Client: The target is a glycosyltransferase from Nodularia spumigena, with this sequence: MSHVSIVIPTLNEQTSLGRTLRQLTLLNPPAWEILVVDGGSCDQTVAIAHNSLELFNGAVNVQVLLKSLKS

The starting minibinder is: SPLTIIIIFPAITGVNPKIQEILKNAEGGPPDPKEYKKILKKAIDFLDEVLEALAKQGNKERAAAIERSLKRLSKELGVDVHVIPPSPDD

Modelled complex:
Amino acid sequence: MSHVSIVIPTLNEQTSLGRTLRQLTLLNPPAWEILVVDGGSCDQTVAIAHNSLELFNGAVNVQVLLKSLKS
Amino acid sequence: SPLTIIIIFPAITGVNPKIQEILKNAEGGPPDPKEYKKILKKAIDFLDEVLEALAKQGNKERAAAIERSLKRLSKELGVDVHVIPPSPDD
């Protein structure tokens, strides 16, 4: 069994993130984990990430992590 | 065996063959849960530099910052790290 984590840093990527996540559902073999790490987007990026979690239908551990650029 | 981390920037096109190759070639048993959490936390903390670059710069300068940081991250963590840059098309 492979242990591959895919990490996706995002900042104001509302035009591209949905397509990226949809393309990741096509991977075979799948990653065992996908982490979207948002740096404080002001657009629809975080909403798109949350709405896209259902695309994976429990086959991959997918999480959205909010990371402030403040220390 | 080392943990493999693939860092993907949004707007990848199609099924990227590098990602498929990495997934097909990644072999290893389950990671030690304690070491896995430590490595992942450090990789996520490293993303502060990447996210700052995304906030400030055009794609060329982002690519340069990512390359510098990839070399440092792989060395510091002893893990197999790949970065998949954004596609200009699609």

Consultant: Every structure and binding outcome we discuss is a computational prediction, not a measurement.

Client: The first trial makes binder mutations L3P and T4P. Loop residue Leu3 grazes the target's His3, while strand residue Thr4 contacts target Val4 and pairs backbones with Ser5. Does recognition improve?

Consultant: No, predicted recognition is about the same. Pro3 rests on target His3, but Pro4, lacking an amide hydrogen, loses the pairing. That end of the strand seems forgiving. The starting design remains the template, the best so far.

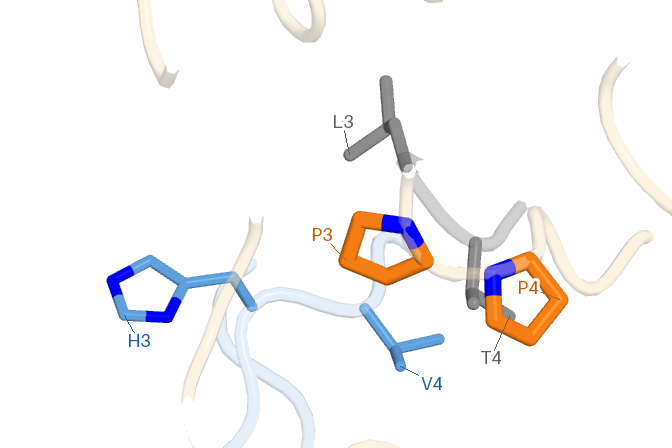
T4P and L3P beside target His3 and Val4, with old side chains gray, new ones orange and target residues blue. The close-ups each come from a single predicted structure, whose polar contacts are dashed; the description keeps to bonds found in a majority of the models.

Client: Next come I12A, Q20E and L51F. Ile12 touches target Thr20, Gln20 meets target Leu27 and Asn28, and Leu51, in the second helix, contacts target Pro9, Gly39 and Leu69. I claim variant and template bind about equally. True or false?

Consultant: False; the variant is predicted to bind better and becomes the template. Phe51 spreads across target Pro9, Val37, Asp38, Gly39 and Lys67, Ala12 makes little contact, and Glu20 keeps its partners. The broad ring plausibly helps, though no mutation is isolated.

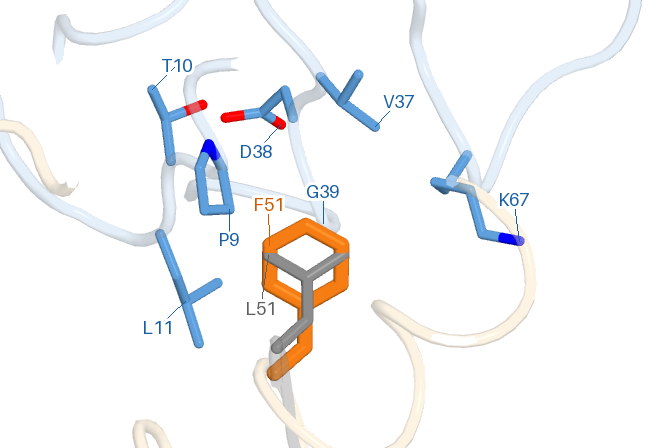
L51F with target Pro9, Val37, Asp38, Gly39 and Lys67.

Client: Help me understand P10W with I44E. Loop residue Pro10 nestles against target Ile8, Glu13, Ser16 and Leu17, and Ile44, in the second helix, against target Val37 and Lys67.

Consultant: Predicted recognition suffers greatly, so the template stays. Trp10 touches only target Pro9, and Glu44 forms a salt bridge with Lys67 but leaves Val37. Tryptophan may be too bulky, and a charge may suit that nonpolar patch poorly.

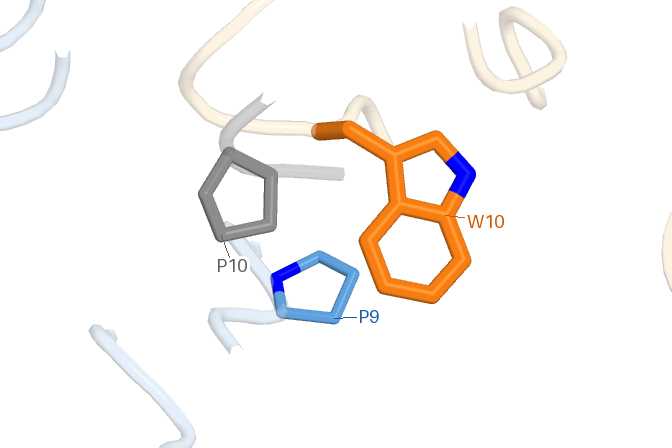
P10W near target Pro9, with the old binder laid onto the new pose.

Client: Do P10A and Y36H improve recognition? Pro10 occupies that same niche, and Tyr36, in the second helix, hydrogen bonds to target Ser5 and Glu33 and leans on Trp32.

Consultant: No, predicted recognition is unaffected, and the template stands. Ala10 retains target Glu13, Leu17 and a backbone hydrogen bond to Thr20, while His36 still bonds to Glu33. Small size may matter more at position 10 than proline's ring.

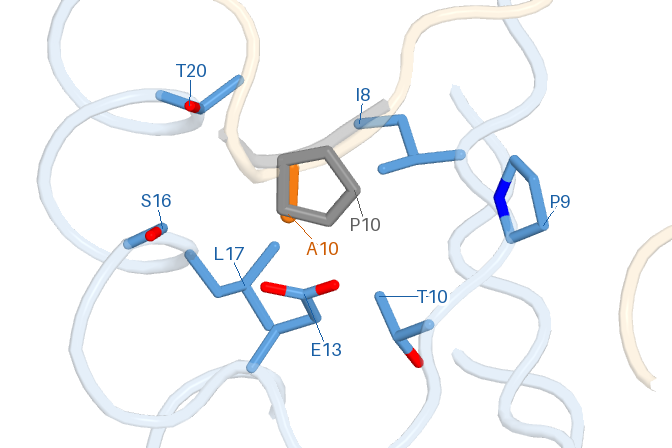
P10A with target Ile8, Glu13, Ser16, Leu17 and Thr20.

Client: Take L3V and L23M. Leu3 brushes target His3 and Ser5, and Leu23, in the first helix, contacts target Val4 and Pro29. Equal binding, true or false?

Consultant: False; predicted binding is better, and this becomes the template. Val3 has no lasting contact, while Met23 adds target Leu27 and Ala31. Flexible methionine may settle well into this nonpolar patch, although Val3 could contribute.

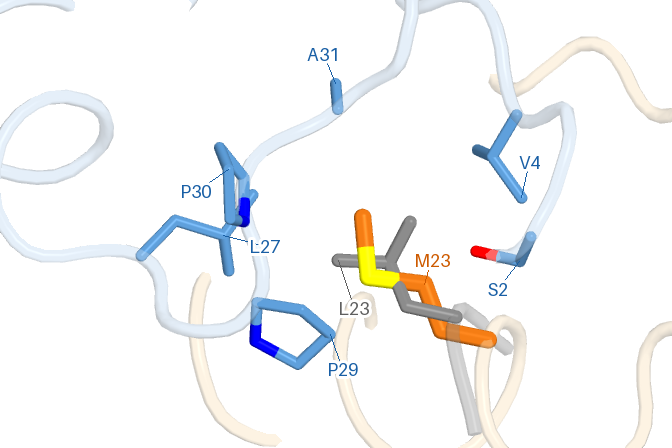
L23M with target Val4, Leu27, Pro29 and Ala31.

Client: What is the effect of I8F with M23L? Strand residue Ile8 contacts target Ile6 and pairs with Val7, and Met23 covers the patch you just described.

Consultant: Predicted recognition suffers, and we keep the template. Phe8 stays paired but trades target Ile6 for Thr20, and binder Asn16 loses target Gln23 and Leu27. Leu23 still covers the patch, so the larger ring may be unsettling the fit, though either mutation could matter.

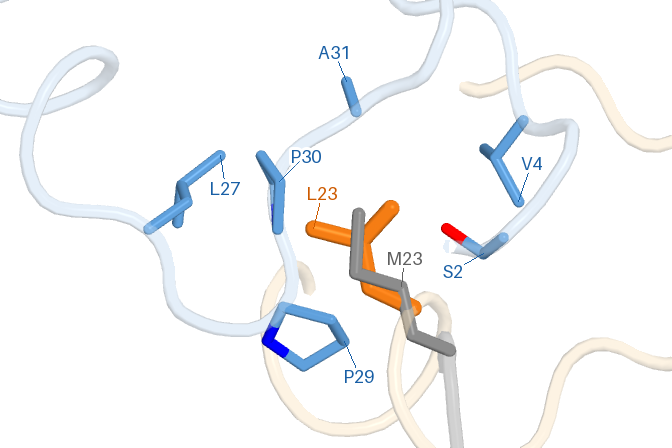
M23L with target Val4, Leu27, Pro29, Pro30 and Ala31.

Client: Do G28E, Y36H and D48F improve recognition? Loop residue Gly28 skims target Met1 and His3, Tyr36 bonds to target Ser5 and Glu33, and Asp48, in the second helix, forms a salt bridge with target Lys67.

Consultant: No, predicted recognition worsens, so none is kept. Glu28 makes little contact and His36 preserves both bonds. Phe48 lies against target Val37, Leu66 and Lys67, but the salt bridges from binder positions 48 and 45 both vanish, a likely cost.

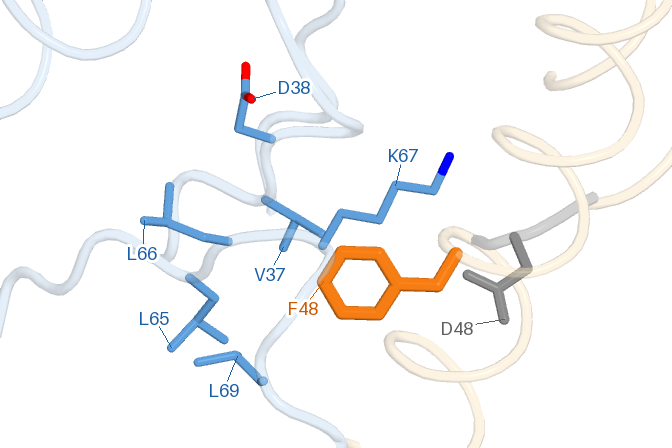
D48F with target Val37, Leu66 and Lys67.

Client: Consider I5V and L40M. Strand residue Ile5 grazes target Ser5 and Val7, and Leu40, in the second helix, contacts target Leu35. Is it true that binding stays about equal?

Consultant: True, as modelled, and the template stays. Val5 remains peripheral, and Met40 shifts to target Ser5. Both positions seem to accept similar nonpolar residues.

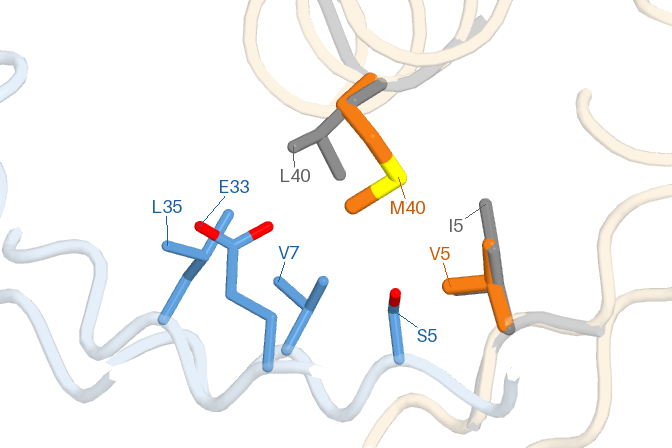
L40M and I5V with target Ser5, Val7, Glu33 and Leu35.

Client: How do Y36I, L40I and L54I affect recognition? Tyr36 bonds to target Ser5 and Glu33, Leu40 touches target Leu35, and Leu54, further along that helix, touches target Leu11.

Consultant: Predicted recognition looks essentially the same, leaving the template in place. Ile36 gives up the hydrogen bonds and meets target His3, Ile40 makes only glancing contact, and Ile54 keeps Leu11. Those bonds appear dispensable.

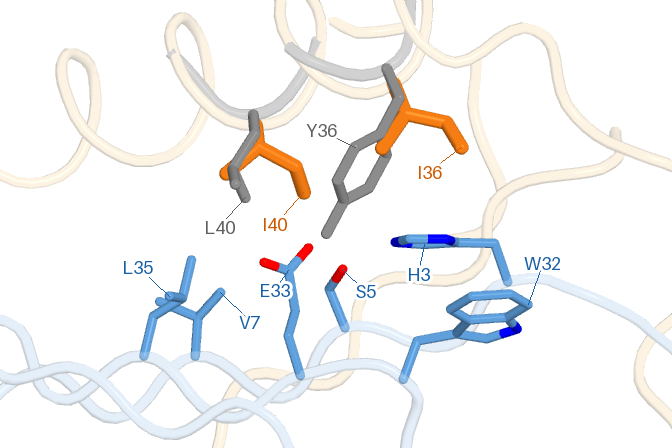
Y36I and L40I with target His3, Ser5, Glu33 and Leu35.

Client: Do F51H and L54D improve recognition? Phe51 spans target Pro9, Val37, Asp38, Gly39, Lys67 and Leu69, while Leu54 rests on target Leu11.

Consultant: No, predicted recognition worsens, and the template holds. His51 gains hydrogen bonds to the backbone of target Thr10 and Gly39 but loses Val37, Lys67 and Leu69. Asp54 hardly reaches Leu11. Polar groups seem a poor exchange for nonpolar coverage here.

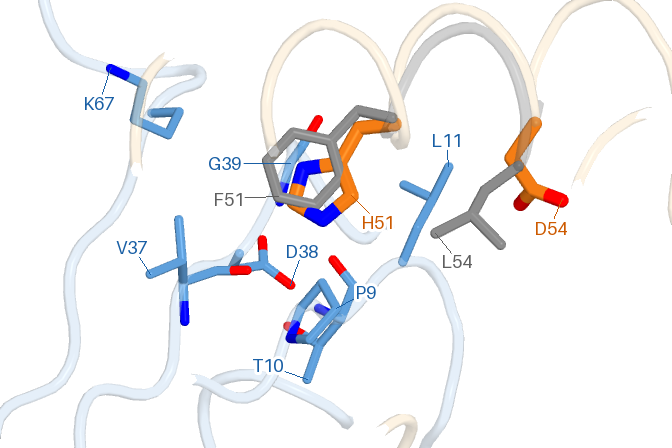
F51H and L54D with target Pro9, Thr10, Leu11, Val37 and Gly39.

Client: Now D48V and A55I. Asp48 pairs its charge with target Lys67, and Ala55, in the same helix, brushes target Leu11. I claim equal binding.

Consultant: False; predicted binding is worse, so both are dropped. Val48 touches Lys67 without a salt bridge. Ile55 contacts Leu11, but binder Leu47 and Phe51 lose target Val37. The missing charge or a nudged helix could be responsible.

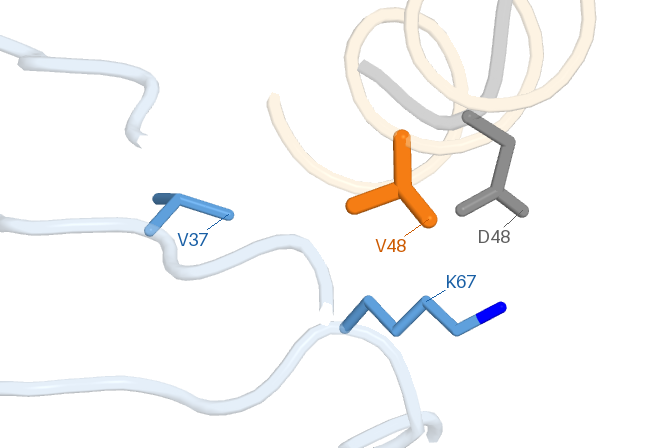
D48V with target Val37 and Lys67.

Client: What about I6A with E52Y? Strand residue Ile6 contacts target Val4 and pairs with Ser5 and Val7. Helical Glu52 has no lasting target contact.

Consultant: Predicted recognition is much the same, and the template stays. Ala6 loses Val4 but keeps the pairing, and Tyr52 remains off the interface. Position 6 seems to work mainly through its backbone.

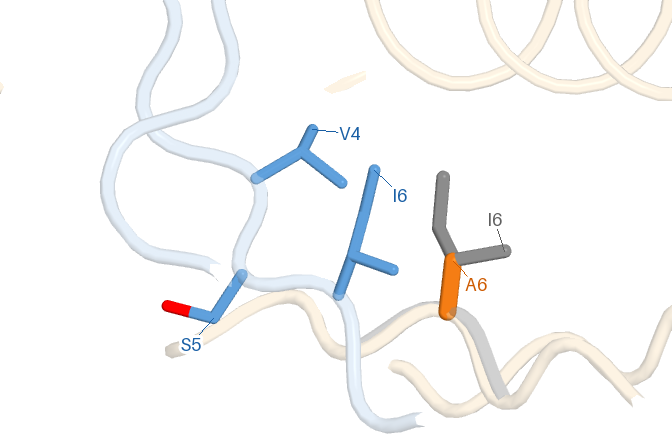
I6A with target Val4, Ser5 and Ile6.

Client: Do M23Y and Y36I improve recognition? Met23 contacts target Val4, Leu27, Pro29 and Ala31, and Tyr36 bonds to target Ser5 and Glu33.

Consultant: No, predicted recognition is unaffected, so we keep the template. Tyr23 retains most of that packing and hydrogen bonds to the backbone of target Pro29 and Ala31. Ile36 again meets target His3. The patch apparently has room for a ring.

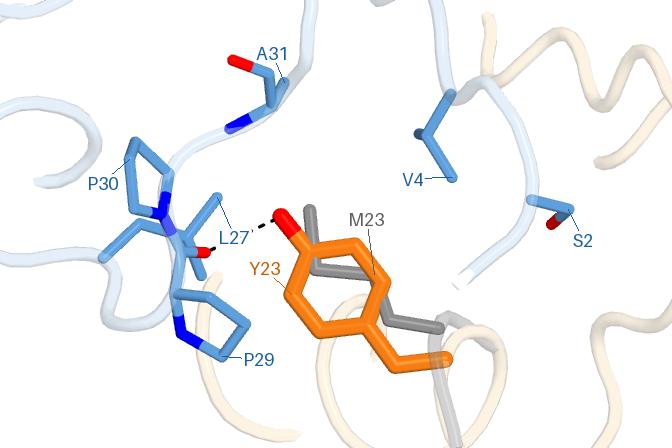
M23Y with target Val4, Leu27, Pro29 and Ala31.

Client: Take T13V and M23F. Loop residue Thr13 skims target Arg19, and Met23 sits on its nonpolar patch. Equal binding, true or false?

Consultant: True, about equal in the predictions, with no change of template. Val13 has no lasting contact, and Phe23 keeps target Val4, Pro29 and Ala31. A ring seems acceptable there without tyrosine's hydroxyl.

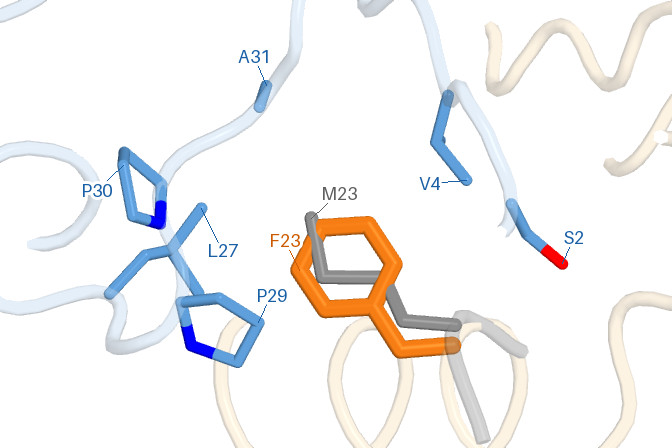
M23F with target Val4, Leu27, Pro29 and Ala31.

Client: Help me understand A11L, P30R and F51L. In the loops, Ala11 grazes target Glu13, Ser16 and Arg19, and Pro30 rests on target His3. Phe51 spans target Pro9, Val37 to Gly39, Lys67 and Leu69.

Consultant: Predicted recognition suffers greatly, and the template stands. Leu11 and Arg30 make only faint contact. Leu51 loses target Val37 and Asp38, and binder Ile44 also leaves Val37. That again suggests phenylalanine's breadth matters, though the loop mutations may share the cost.

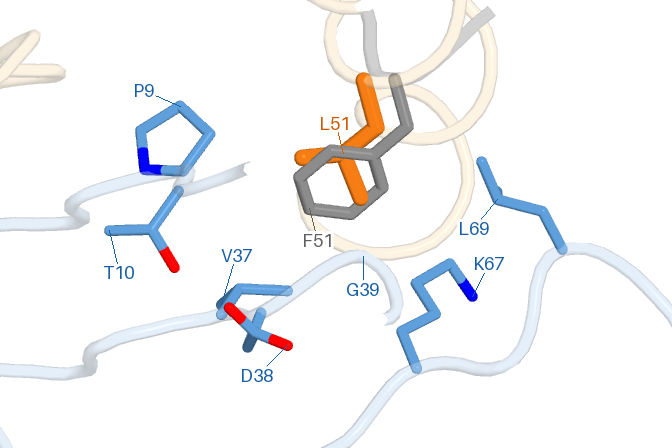
F51L with target Pro9, Val37, Asp38, Gly39, Lys67 and Leu69.

Client: Do F9Y and V50G improve recognition? Phe9, in a loop, and Val50, in the second helix, both contact target Pro9.

Consultant: No, predicted recognition worsens, and neither is kept. Tyr9 still touches Pro9, but Gly50 does not. Glycine removes nonpolar packing and may loosen the helix, though the added hydroxyl could also matter.

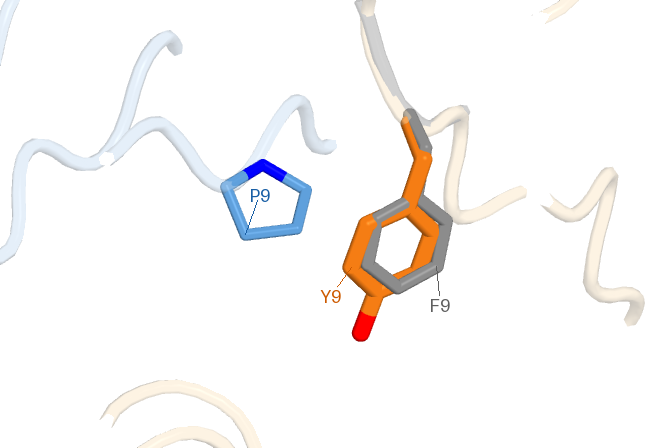
F9Y beside target Pro9.

Client: Which design is best overall?

Consultant: The template carrying L3V, I12A, Q20E, L23M and L51F. It is predicted to bind far better than the start, with a confidently modelled interface: SPVTIIIIFPAATGVNPKIEEIMKNAEGGPPDPKEYKKILKKAIDFLDEVFEALAKQGNKERAAAIERSLKRLSKELGVDVHVIPPSPDD

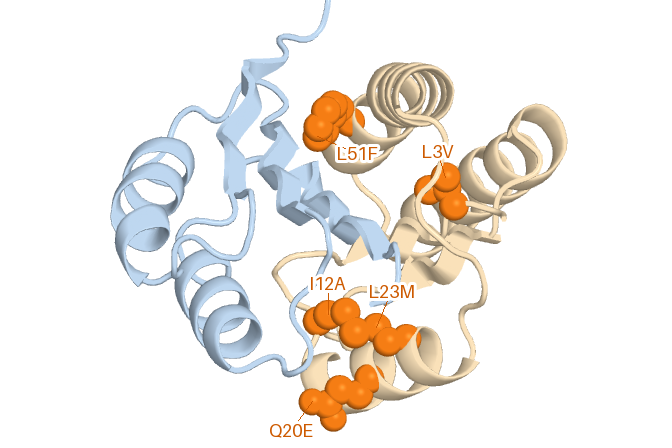
The final complex, with the target pale blue, the binder pale orange and side chains that differ from the start as orange spheres.

Client: What does this target want from a binder?

Consultant: The predictions favor a strand, binder positions 4 to 8, pairing with target Ser5 and Val7, followed by a small residue at position 10. They favor nonpolar binder residues Phe9, Ile44, Leu47, Val50 and especially Phe51 around target Pro9 and Val37, with leucine or isoleucine at 54 against target Leu11. Binder Asp45 and Asp48 complement target Lys67, and methionine or an aromatic at 23 suits target Val4, Pro29 and Ala31. Binder position 36 looks tolerant.

Since mutations come in groups, the warnings are inferences. The predictions argue against large rings at binder positions 8 and 10, charge at 44 or 54, glycine at 50, removing the acid at 48, and a smaller or more polar residue at 51.